Fitting a nanobody to a WGR domain protein

A leucine on a surface loop of the target sits where two of a nanobody's binding loops meet. The target is a WGR domain-containing protein from unclassified Hyphomicrobiales. All structures and binding effects described here are computed predictions, not measurements.

The target sequence: MADEFVIESRTANTIKVRHLAHGHRYTFHVKTEASRRILRVGLGQRNRKASLPITAFETAARTFAEREARKAGLID

The starting nanobody: QVQLVESGGGLVQAGGSLRLSCAASGRTSSISIMGWFRQAPGKEREIVGAIDLDDGDTYYADSVRGRVTISRDYAQNTVYLQMNSLKPEDTAVYYCAAERESGDYSNVFGIDMDYWGQGTQVTVSS

Here is the predicted structure of the unmutated complex.
């Protein structure tokens, strides 16, 4: 959980996270849809030297980002 | 829902430059990422680069890094691919593609984007 990702940056509209072991970076933008604030996938940055592709951790990255964004009051 | 139209393809000599344009129309407010892909004869389609429409971050494939630039006309729904120092191996059909807000990284770094243009031919002669 906390050992898998770190928050690299967080603003009111964007949260960026990095996978600790593989170094891939994942970007999520806060958007309002149907009166709910949600995270939308932005453009990530793959670590070209990682043994697993950026797509290998996308679900885990979203879960981590959503939990952290909710704790910070950025999404519902 | 979203239509993408590429333009700017053609024949160019090795070492030359070419600028491709992709005009988006329709429900463009739902698009979050736009990208350029290419497919050479006998090869699989590959990403050339992409741009995040919210923050302007870009990605470029290793095969073209340093030779291409993706930019956006902020006042219009148009994305550009500037290609410099063109080589015969850059010969391909180039496609503009777009991903909806609910997409994932598998689509952007694969070939399963939500919307595709019809493609424009780029031919680089030696």
């Amino acid at each position: 959980m906390a050992d898998e990702f770190v928050i690299e940056s967080r603003t009111a509209n964007t949260i960026k996270v990095r996978h600790l072991a593989h170094g891939h970076r994942y970007t999520f933008h806060v958007k309002t849809e149907a009166s709910r604030r949600i995270l939308r996938v932005g453009l990530g940055q793959r670590n070209r030297k990682a043994s697993l592709p950026i797509t290998a951790f996308e679900t885990a990255a979203r879960t981590f980002a959503e939990r952290e964004a909710r704790k910070a009051g950025l999404i519902d | 829902q979203v239509q993408l139209v590429e333009s700017g393809g053609g024949l160019v000599q090795a070492g030359g430059s070419l600028r491709l344009s992709c005009a988006a129309s329709g429900r463009t407010s739902s698009i979050s990422i736009m990208g350029w892909f290419r497919q050479a004869p006998g090869k699989e389609r590959e990403i050339v680069g992409a741009i995040d429409l919210d923050d302007g971050d870009t990605y470029y494939a290793d095969s073209v890094r340093g030779r291409v630039t993706i930019s956006r006309d902020y006042a219009q729904n148009t994305v550009y691919l500037q290609m410099n120092s063109l080589k015969p191996e850059d010969t391909a059909v180039y496609y503009c593609a777009a991903e909806r807000e609910s997409g994932d990284y598998s689509n952007v770094f694969g070939i399963d984007m939500d919307y595709w243009g019809q493609g424009t031919q780029v031919t680089v002669s030696s």

Numbering runs sequentially along each chain and follows no antibody scheme. The leucine is target L43, and binder I33, A50 and D52 gather around it. The binder's CDR2 loop faces target K16, H29 and K31, while CDR3 reaches helical target residues I54 and E58. Every edit is in the binder, and each mutant is compared with its parent, the best design so far.

What comes of D to R at position 52, D to P at position 54 and F to Y at position 109? D52 hydrogen-bonds to target H29 and the L43 backbone, D54 pairs with target K31, and F109 rests against target I54.

Prediction: The mutant ranks far lower and cannot be placed reliably. A more positive CDR2 may suit the target's lysines poorly, but no single edit can be blamed.

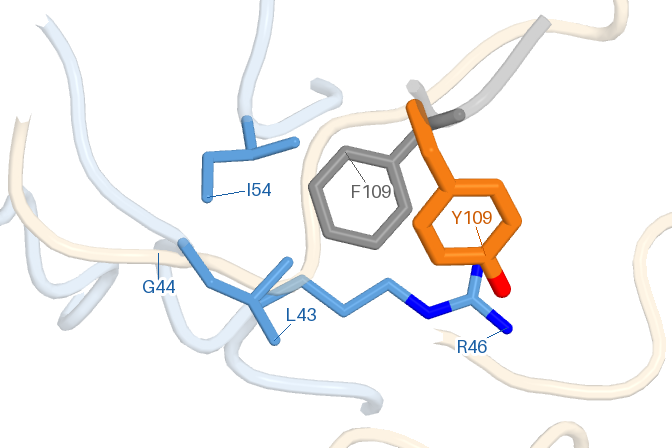
F to Y at position 109, overlaid on the parent's pose near target L43, R46 and I54, with the old side chain gray, the new one orange and target residues blue. These views use one predicted model apiece and draw its polar contacts as dashes; the text counts only contacts that most of the models share.

How about D to Q at position 52 with G to L at position 103? D52 bonds to target H29 and L43, while G103 in CDR3 only grazes target V41 and R62.

Prediction: This pair ranks far lower, with no dependable pose. Glutamine is longer than aspartate and may miss its hydrogen bonds, though the leucine could also matter.

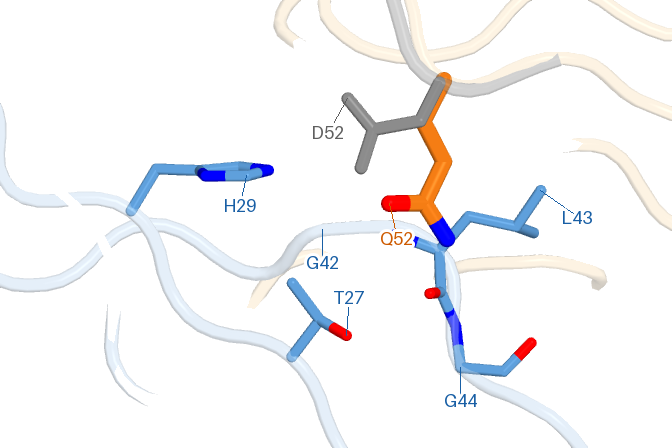
D to Q at position 52, overlaid on the parent's pose near target T27, H29 and L43.

What does D to Y at position 57 do? This CDR2 aspartate forms a salt bridge with target K16.

Prediction: The edit alone ranks far lower, and the binder's placement becomes uncertain. Losing the charge pair is a likely cause, as is the bulk of the ring.

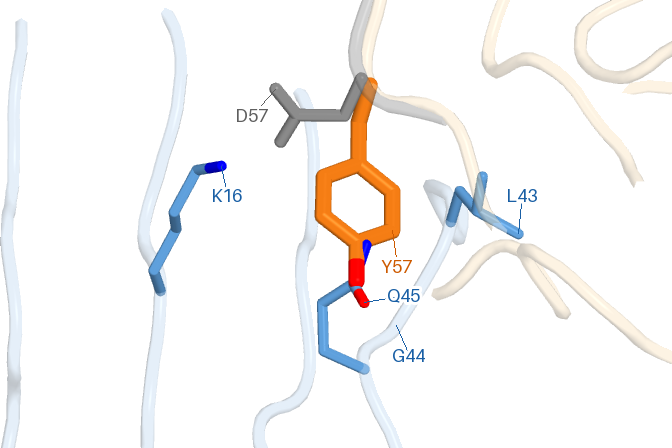
D to Y at position 57, overlaid on the parent's pose near target K16 and Q45.

What follows from I to N at position 51 and Y to I at position 59? In CDR2, I51 brushes target L43, and Y59 lies against target R46 and hydrogen-bonds to it.

Prediction: The mutant ranks lower, without a trustworthy pose. Isoleucine cannot supply tyrosine's hydrogen bond, which may be part of the cost.

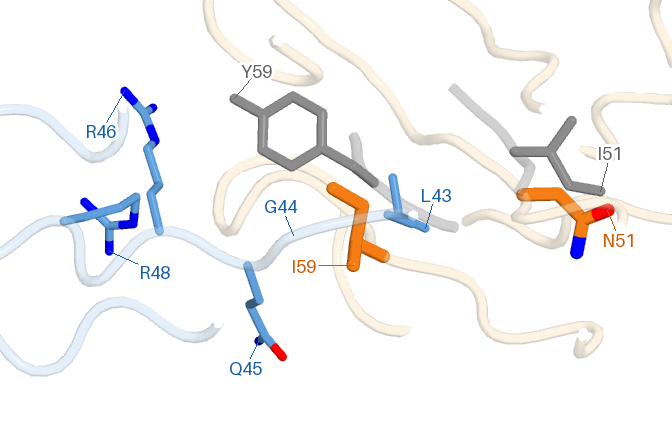
Y to I at position 59 and I to N at position 51, with target L43, Q45 and R46.

How does D to N at position 52 fare alongside N to D at position 107? D52 links target H29 and L43, whereas N107 in CDR3 has no consistent partner.

Prediction: Together they rank far lower, and no clear complex emerges. Moving the negative charge from a contact site to a position with no partner may explain it.

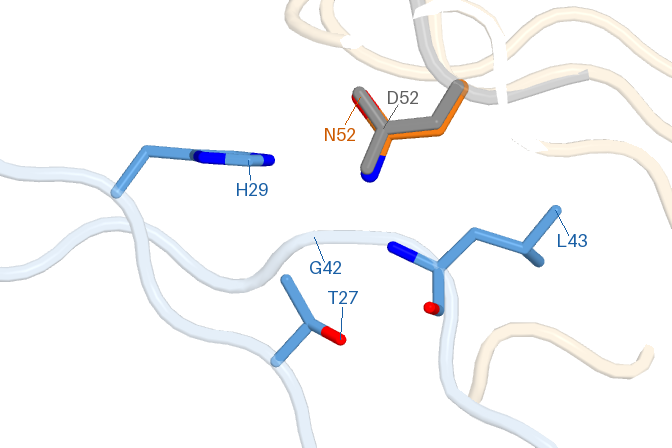
D to N at position 52, overlaid on the parent's pose near target H29 and L43.

What about S to L at position 32, S to T at position 106 and F to W at position 109? S32 in CDR1 skims target V41, S106 skims target E58, and F109 leans on target I54.

Prediction: The combination ranks far lower, its pose unresolved. Every edit adds bulk, so crowding is plausible, but there are no contacts to confirm it.

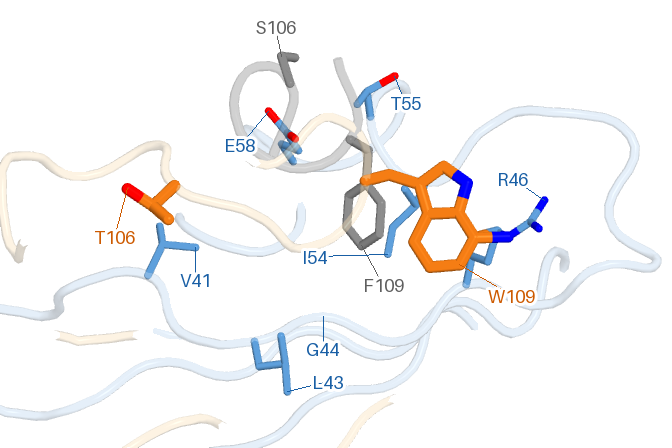
F to W at position 109 and S to T at position 106, with target I54, T55 and E58.

What happens with G to V at position 103? The glycine makes only glancing contact with target V41 and R62.

Prediction: This mutant ranks higher and becomes the parent. V103 settles against target V41, so the gain probably comes from nonpolar contact with that strand. Valine may also restrain the loop more than glycine does.

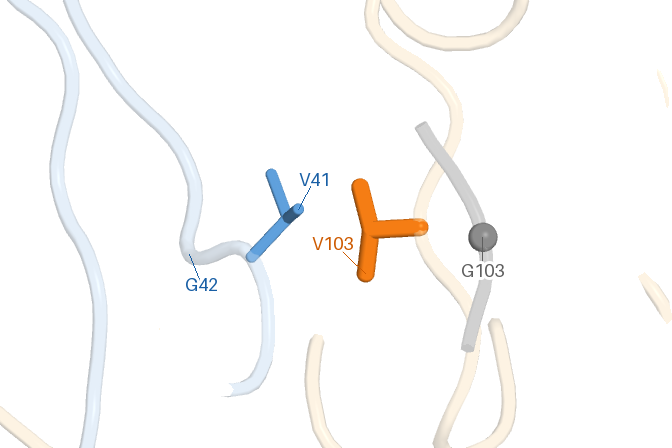
G to V at position 103, with target V41 and G42.

What does D to N at position 52 do by itself? The aspartate still hydrogen-bonds to target H29 and the L43 backbone.

Prediction: It ranks far lower, with no reliable placement. Asparagine is nearly the same size, but it is neutral and replaces a hydrogen-bond acceptor with a donor. That suggests the site depends on the carboxylate itself.

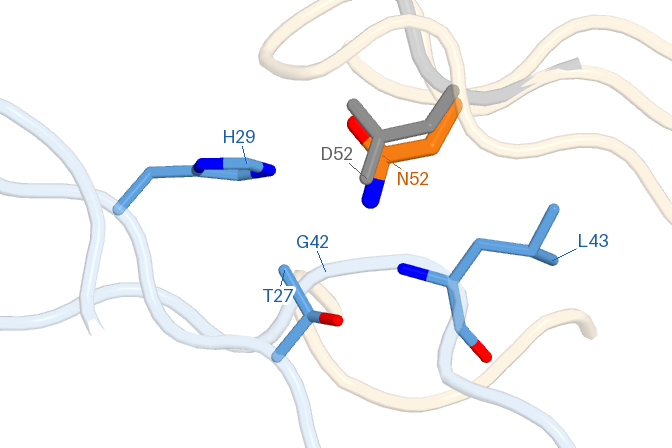
D to N at position 52, overlaid on the parent's pose near target T27, H29, G42 and L43.

How does Y to K at position 105 turn out? In this parent, the CDR3 tyrosine nestles among target Y26, V41, L43, G44, I54 and E58, and hydrogen-bonds to the target backbone at T27 and G42.

Prediction: The lysine mutant ranks far lower. The binder shifts, and K105 merely grazes target V41. Lysine gives up the ring's contacts, and its charge may be unwelcome on a surface already rich in lysine and arginine.

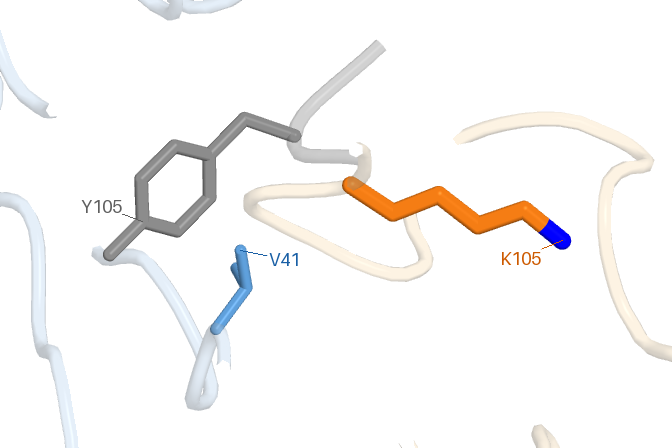
Y to K at position 105 beside target V41, with the parent overlaid on the mutant's pose.

What results from D to S at position 52 and D to E at position 55? D52 bonds to target H29 and L43, and D55 pairs with target K16 while touching H29.

Prediction: The pair ranks far lower and yields no firm pose. Losing the carboxylate at position 52 is probably enough, so this says little about glutamate at 55.

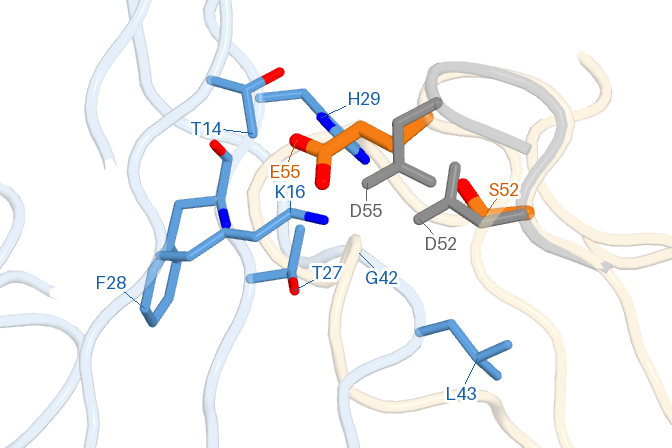
D to S at position 52 and D to E at position 55, overlaid on the parent's pose near target K16, H29 and L43.

What comes of D to Q at position 54, V to M at position 103 and Y to Q at position 105? D54 touches target H29 and pairs with K31, V103 rests on target V41, and Y105 reaches target residues including Y26, L43 and E58.

Prediction: This mutant ranks far higher, and all three edits carry forward. Q54 stays against target H29 and hydrogen-bonds to K31, M103 lies on target I38 and R40, and Q105 only brushes target V41 and E58. Elsewhere, binder E101 gains a salt bridge to target K31, S102 a backbone hydrogen bond to target V41, and F109 contact with target G44. CDR3 seems to reseat in a way that outweighs the lost tyrosine contacts, though no edit can be credited alone.

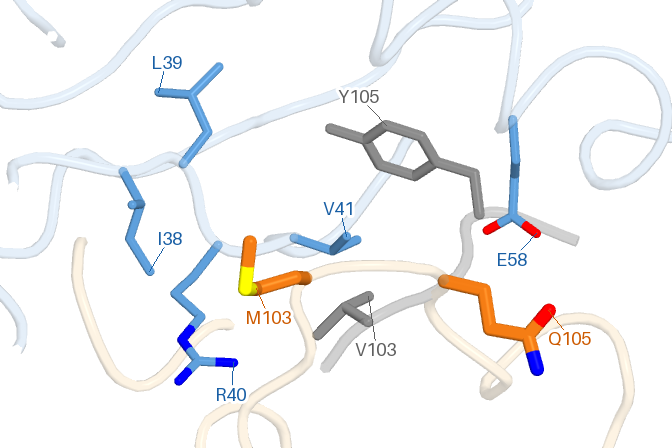
Y to Q at position 105 and V to M at position 103 near target I38, R40, V41 and E58, with the parent overlaid on the mutant's pose.

How about S to D at position 102? This CDR3 serine hydrogen-bonds to target V41, backbone to backbone.

Prediction: The edit ranks far lower, leaving the pose uncertain. A backbone bond does not require serine, so the contacts do not explain this directly. Perhaps aspartate disturbs the loop's shape.

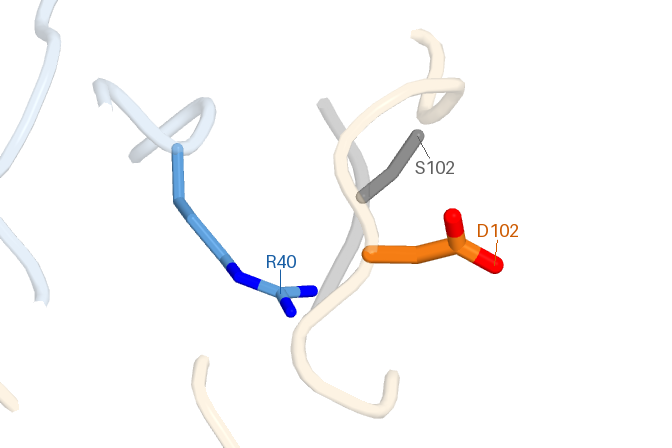
S to D at position 102, with target R40.

What do M to G at position 103 and D to E at position 104 do? M103 covers target I38 and R40, while D104 lightly touches target V41 and R62.

Prediction: They rank far lower, with no convincing pose. Glycine removes the side-chain packing, which fits valine's earlier advantage over it, but the glutamate may contribute too.

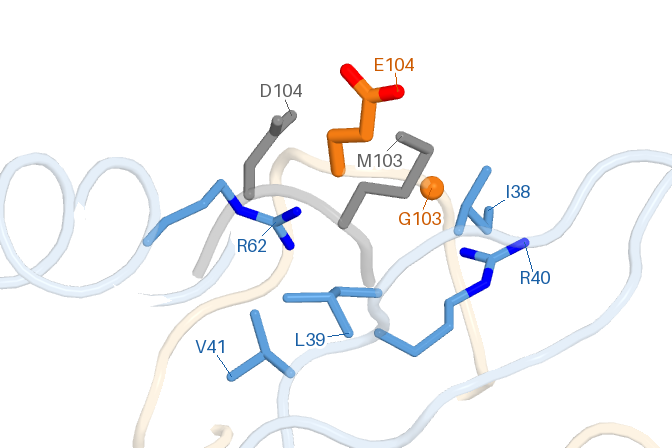
M to G at position 103 and D to E at position 104, with target I38, R40, V41 and R62.

What follows from T to G at position 58, Y to I at position 59 and D to G at position 104? The T58 backbone bonds to target Q45, Y59 lies along target Q45 and R46 and bonds to the latter, and D104 skims target V41 and R62.

Prediction: The trio ranks far lower. G58 loses the hydrogen bond, I59 meets target L43 and Q45 but leaves R46, and G104 just grazes target V41. Binder F109 also comes away from target G44 and I54. Both mutants carrying I59 fall behind their parents, hinting that the tyrosine matters, although neither isolates it.

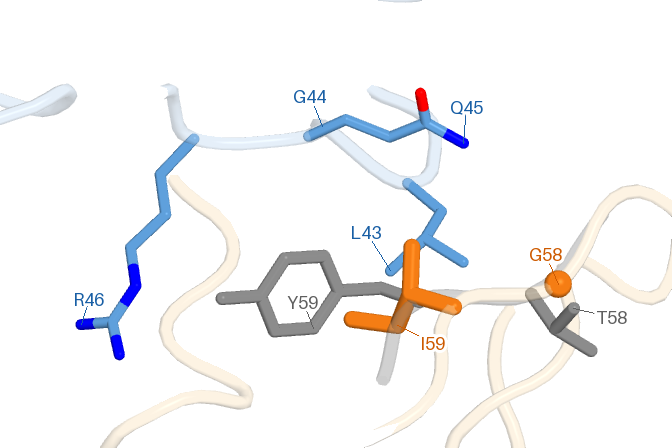
Y to I at position 59 and T to G at position 58, with target L43, Q45 and R46.

How do I to V at position 33 and E to D at position 101 fare? I33 in CDR1 sits on target G42 and L43. E101 forms salt bridges with target K31 and R40, close to the like-charged target E33.

Prediction: The mutant ranks lower. V33 keeps target L43 but loses G42. D101 touches target R40 and stays near E33, without the salt bridges. Each side chain is a carbon shorter, so lost reach is the likely problem.

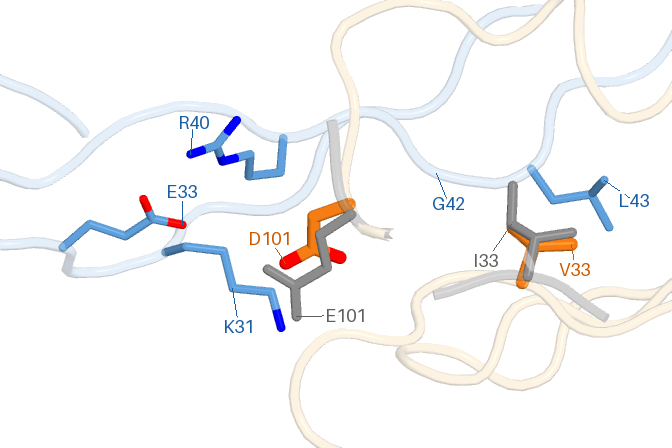
E to D at position 101 and I to V at position 33, with target K31, E33, R40 and L43.

What happens with M to V at position 103 and G to Q at position 110? M103 lies on target I38 and R40, and G110 in CDR3 has no lasting contact.

Prediction: The pair ranks higher and becomes the parent. V103 keeps target R40 and bonds through its backbone to target R62, while Q110 meets target T55. Extra contact with the target's helical residues may be the benefit, though the edits' shares are unknown.

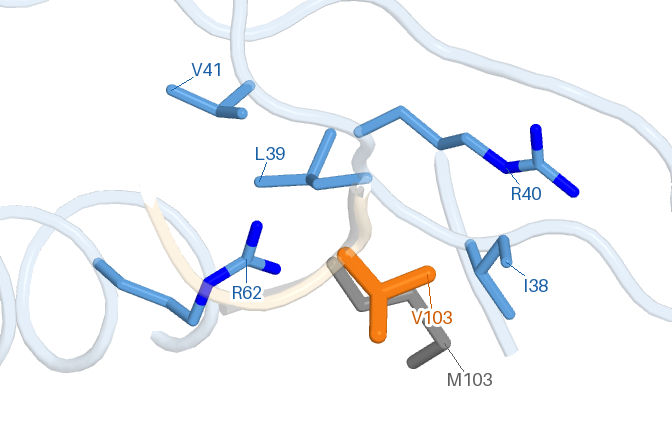
M to V at position 103, with target I38, R40 and R62.

What about D to G at position 52, D to E at position 57 and Y to R at position 59? D52 bonds to target H29 and L43, D57 pairs with target K16, and Y59 lies along target Q45 and R46.

Prediction: This mutant ranks far lower and has no dependable pose. Removing D52 could suffice, and an arginine facing target R46 may add repulsion.

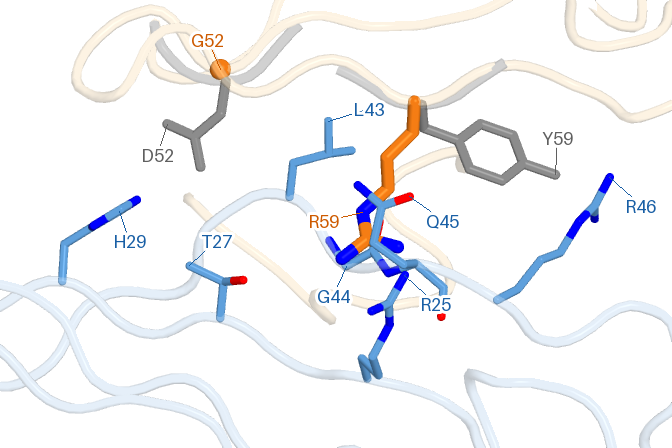
Y to R at position 59 and D to G at position 52, overlaid on the parent's pose near target H29, L43 and R46.

The best design overall is the parent that gains Q110. It ranks far higher than the start, with a confidently predicted interface. Its net edits are D to Q at position 54, G to V at position 103, Y to Q at position 105 and G to Q at position 110.

Its sequence: QVQLVESGGGLVQAGGSLRLSCAASGRTSSISIMGWFRQAPGKEREIVGAIDLQDGDTYYADSVRGRVTISRDYAQNTVYLQMNSLKPEDTAVYYCAAERESVDQSNVFQIDMDYWGQGTQVTVSS

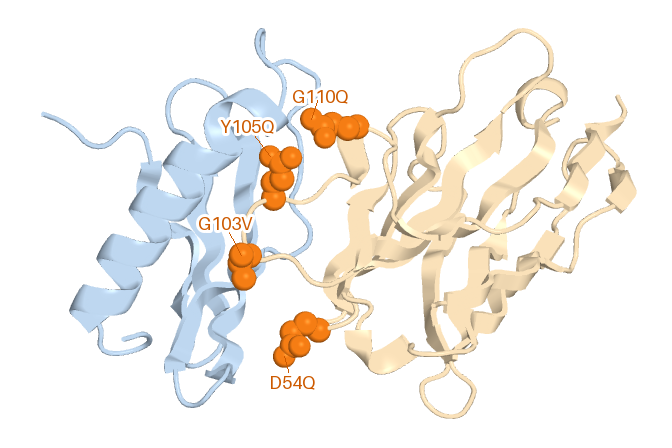
The final complex, with the target pale blue, the binder pale orange and side chains that differ from the start as orange spheres.

For this target, the predictions favor an acidic CDR2. The clearest preferences are aspartate at binder position 52, facing target H29 and the L43 backbone, and aspartate at 57, facing target K16. Even asparagine is a poor substitute at 52, whereas position 54 can meet target K31 with a neutral glutamine. The best design also keeps D55 by target K16, Y59 along target R46 and I33 on target L43, though these are only tested alongside other edits.

In CDR3, the predictions favor a glutamate at 101 long enough to reach target K31, serine over aspartate at 102, and a nonpolar side chain such as valine at 103 against the target strand. Binder F109 and Q110 meet target I54 and T55, and glutamine serves at 105 in combination with other edits. The changes to avoid are removing the carboxylates at 52 and 57, shortening side chains that already reach a partner, and bringing positive charge toward this basic surface.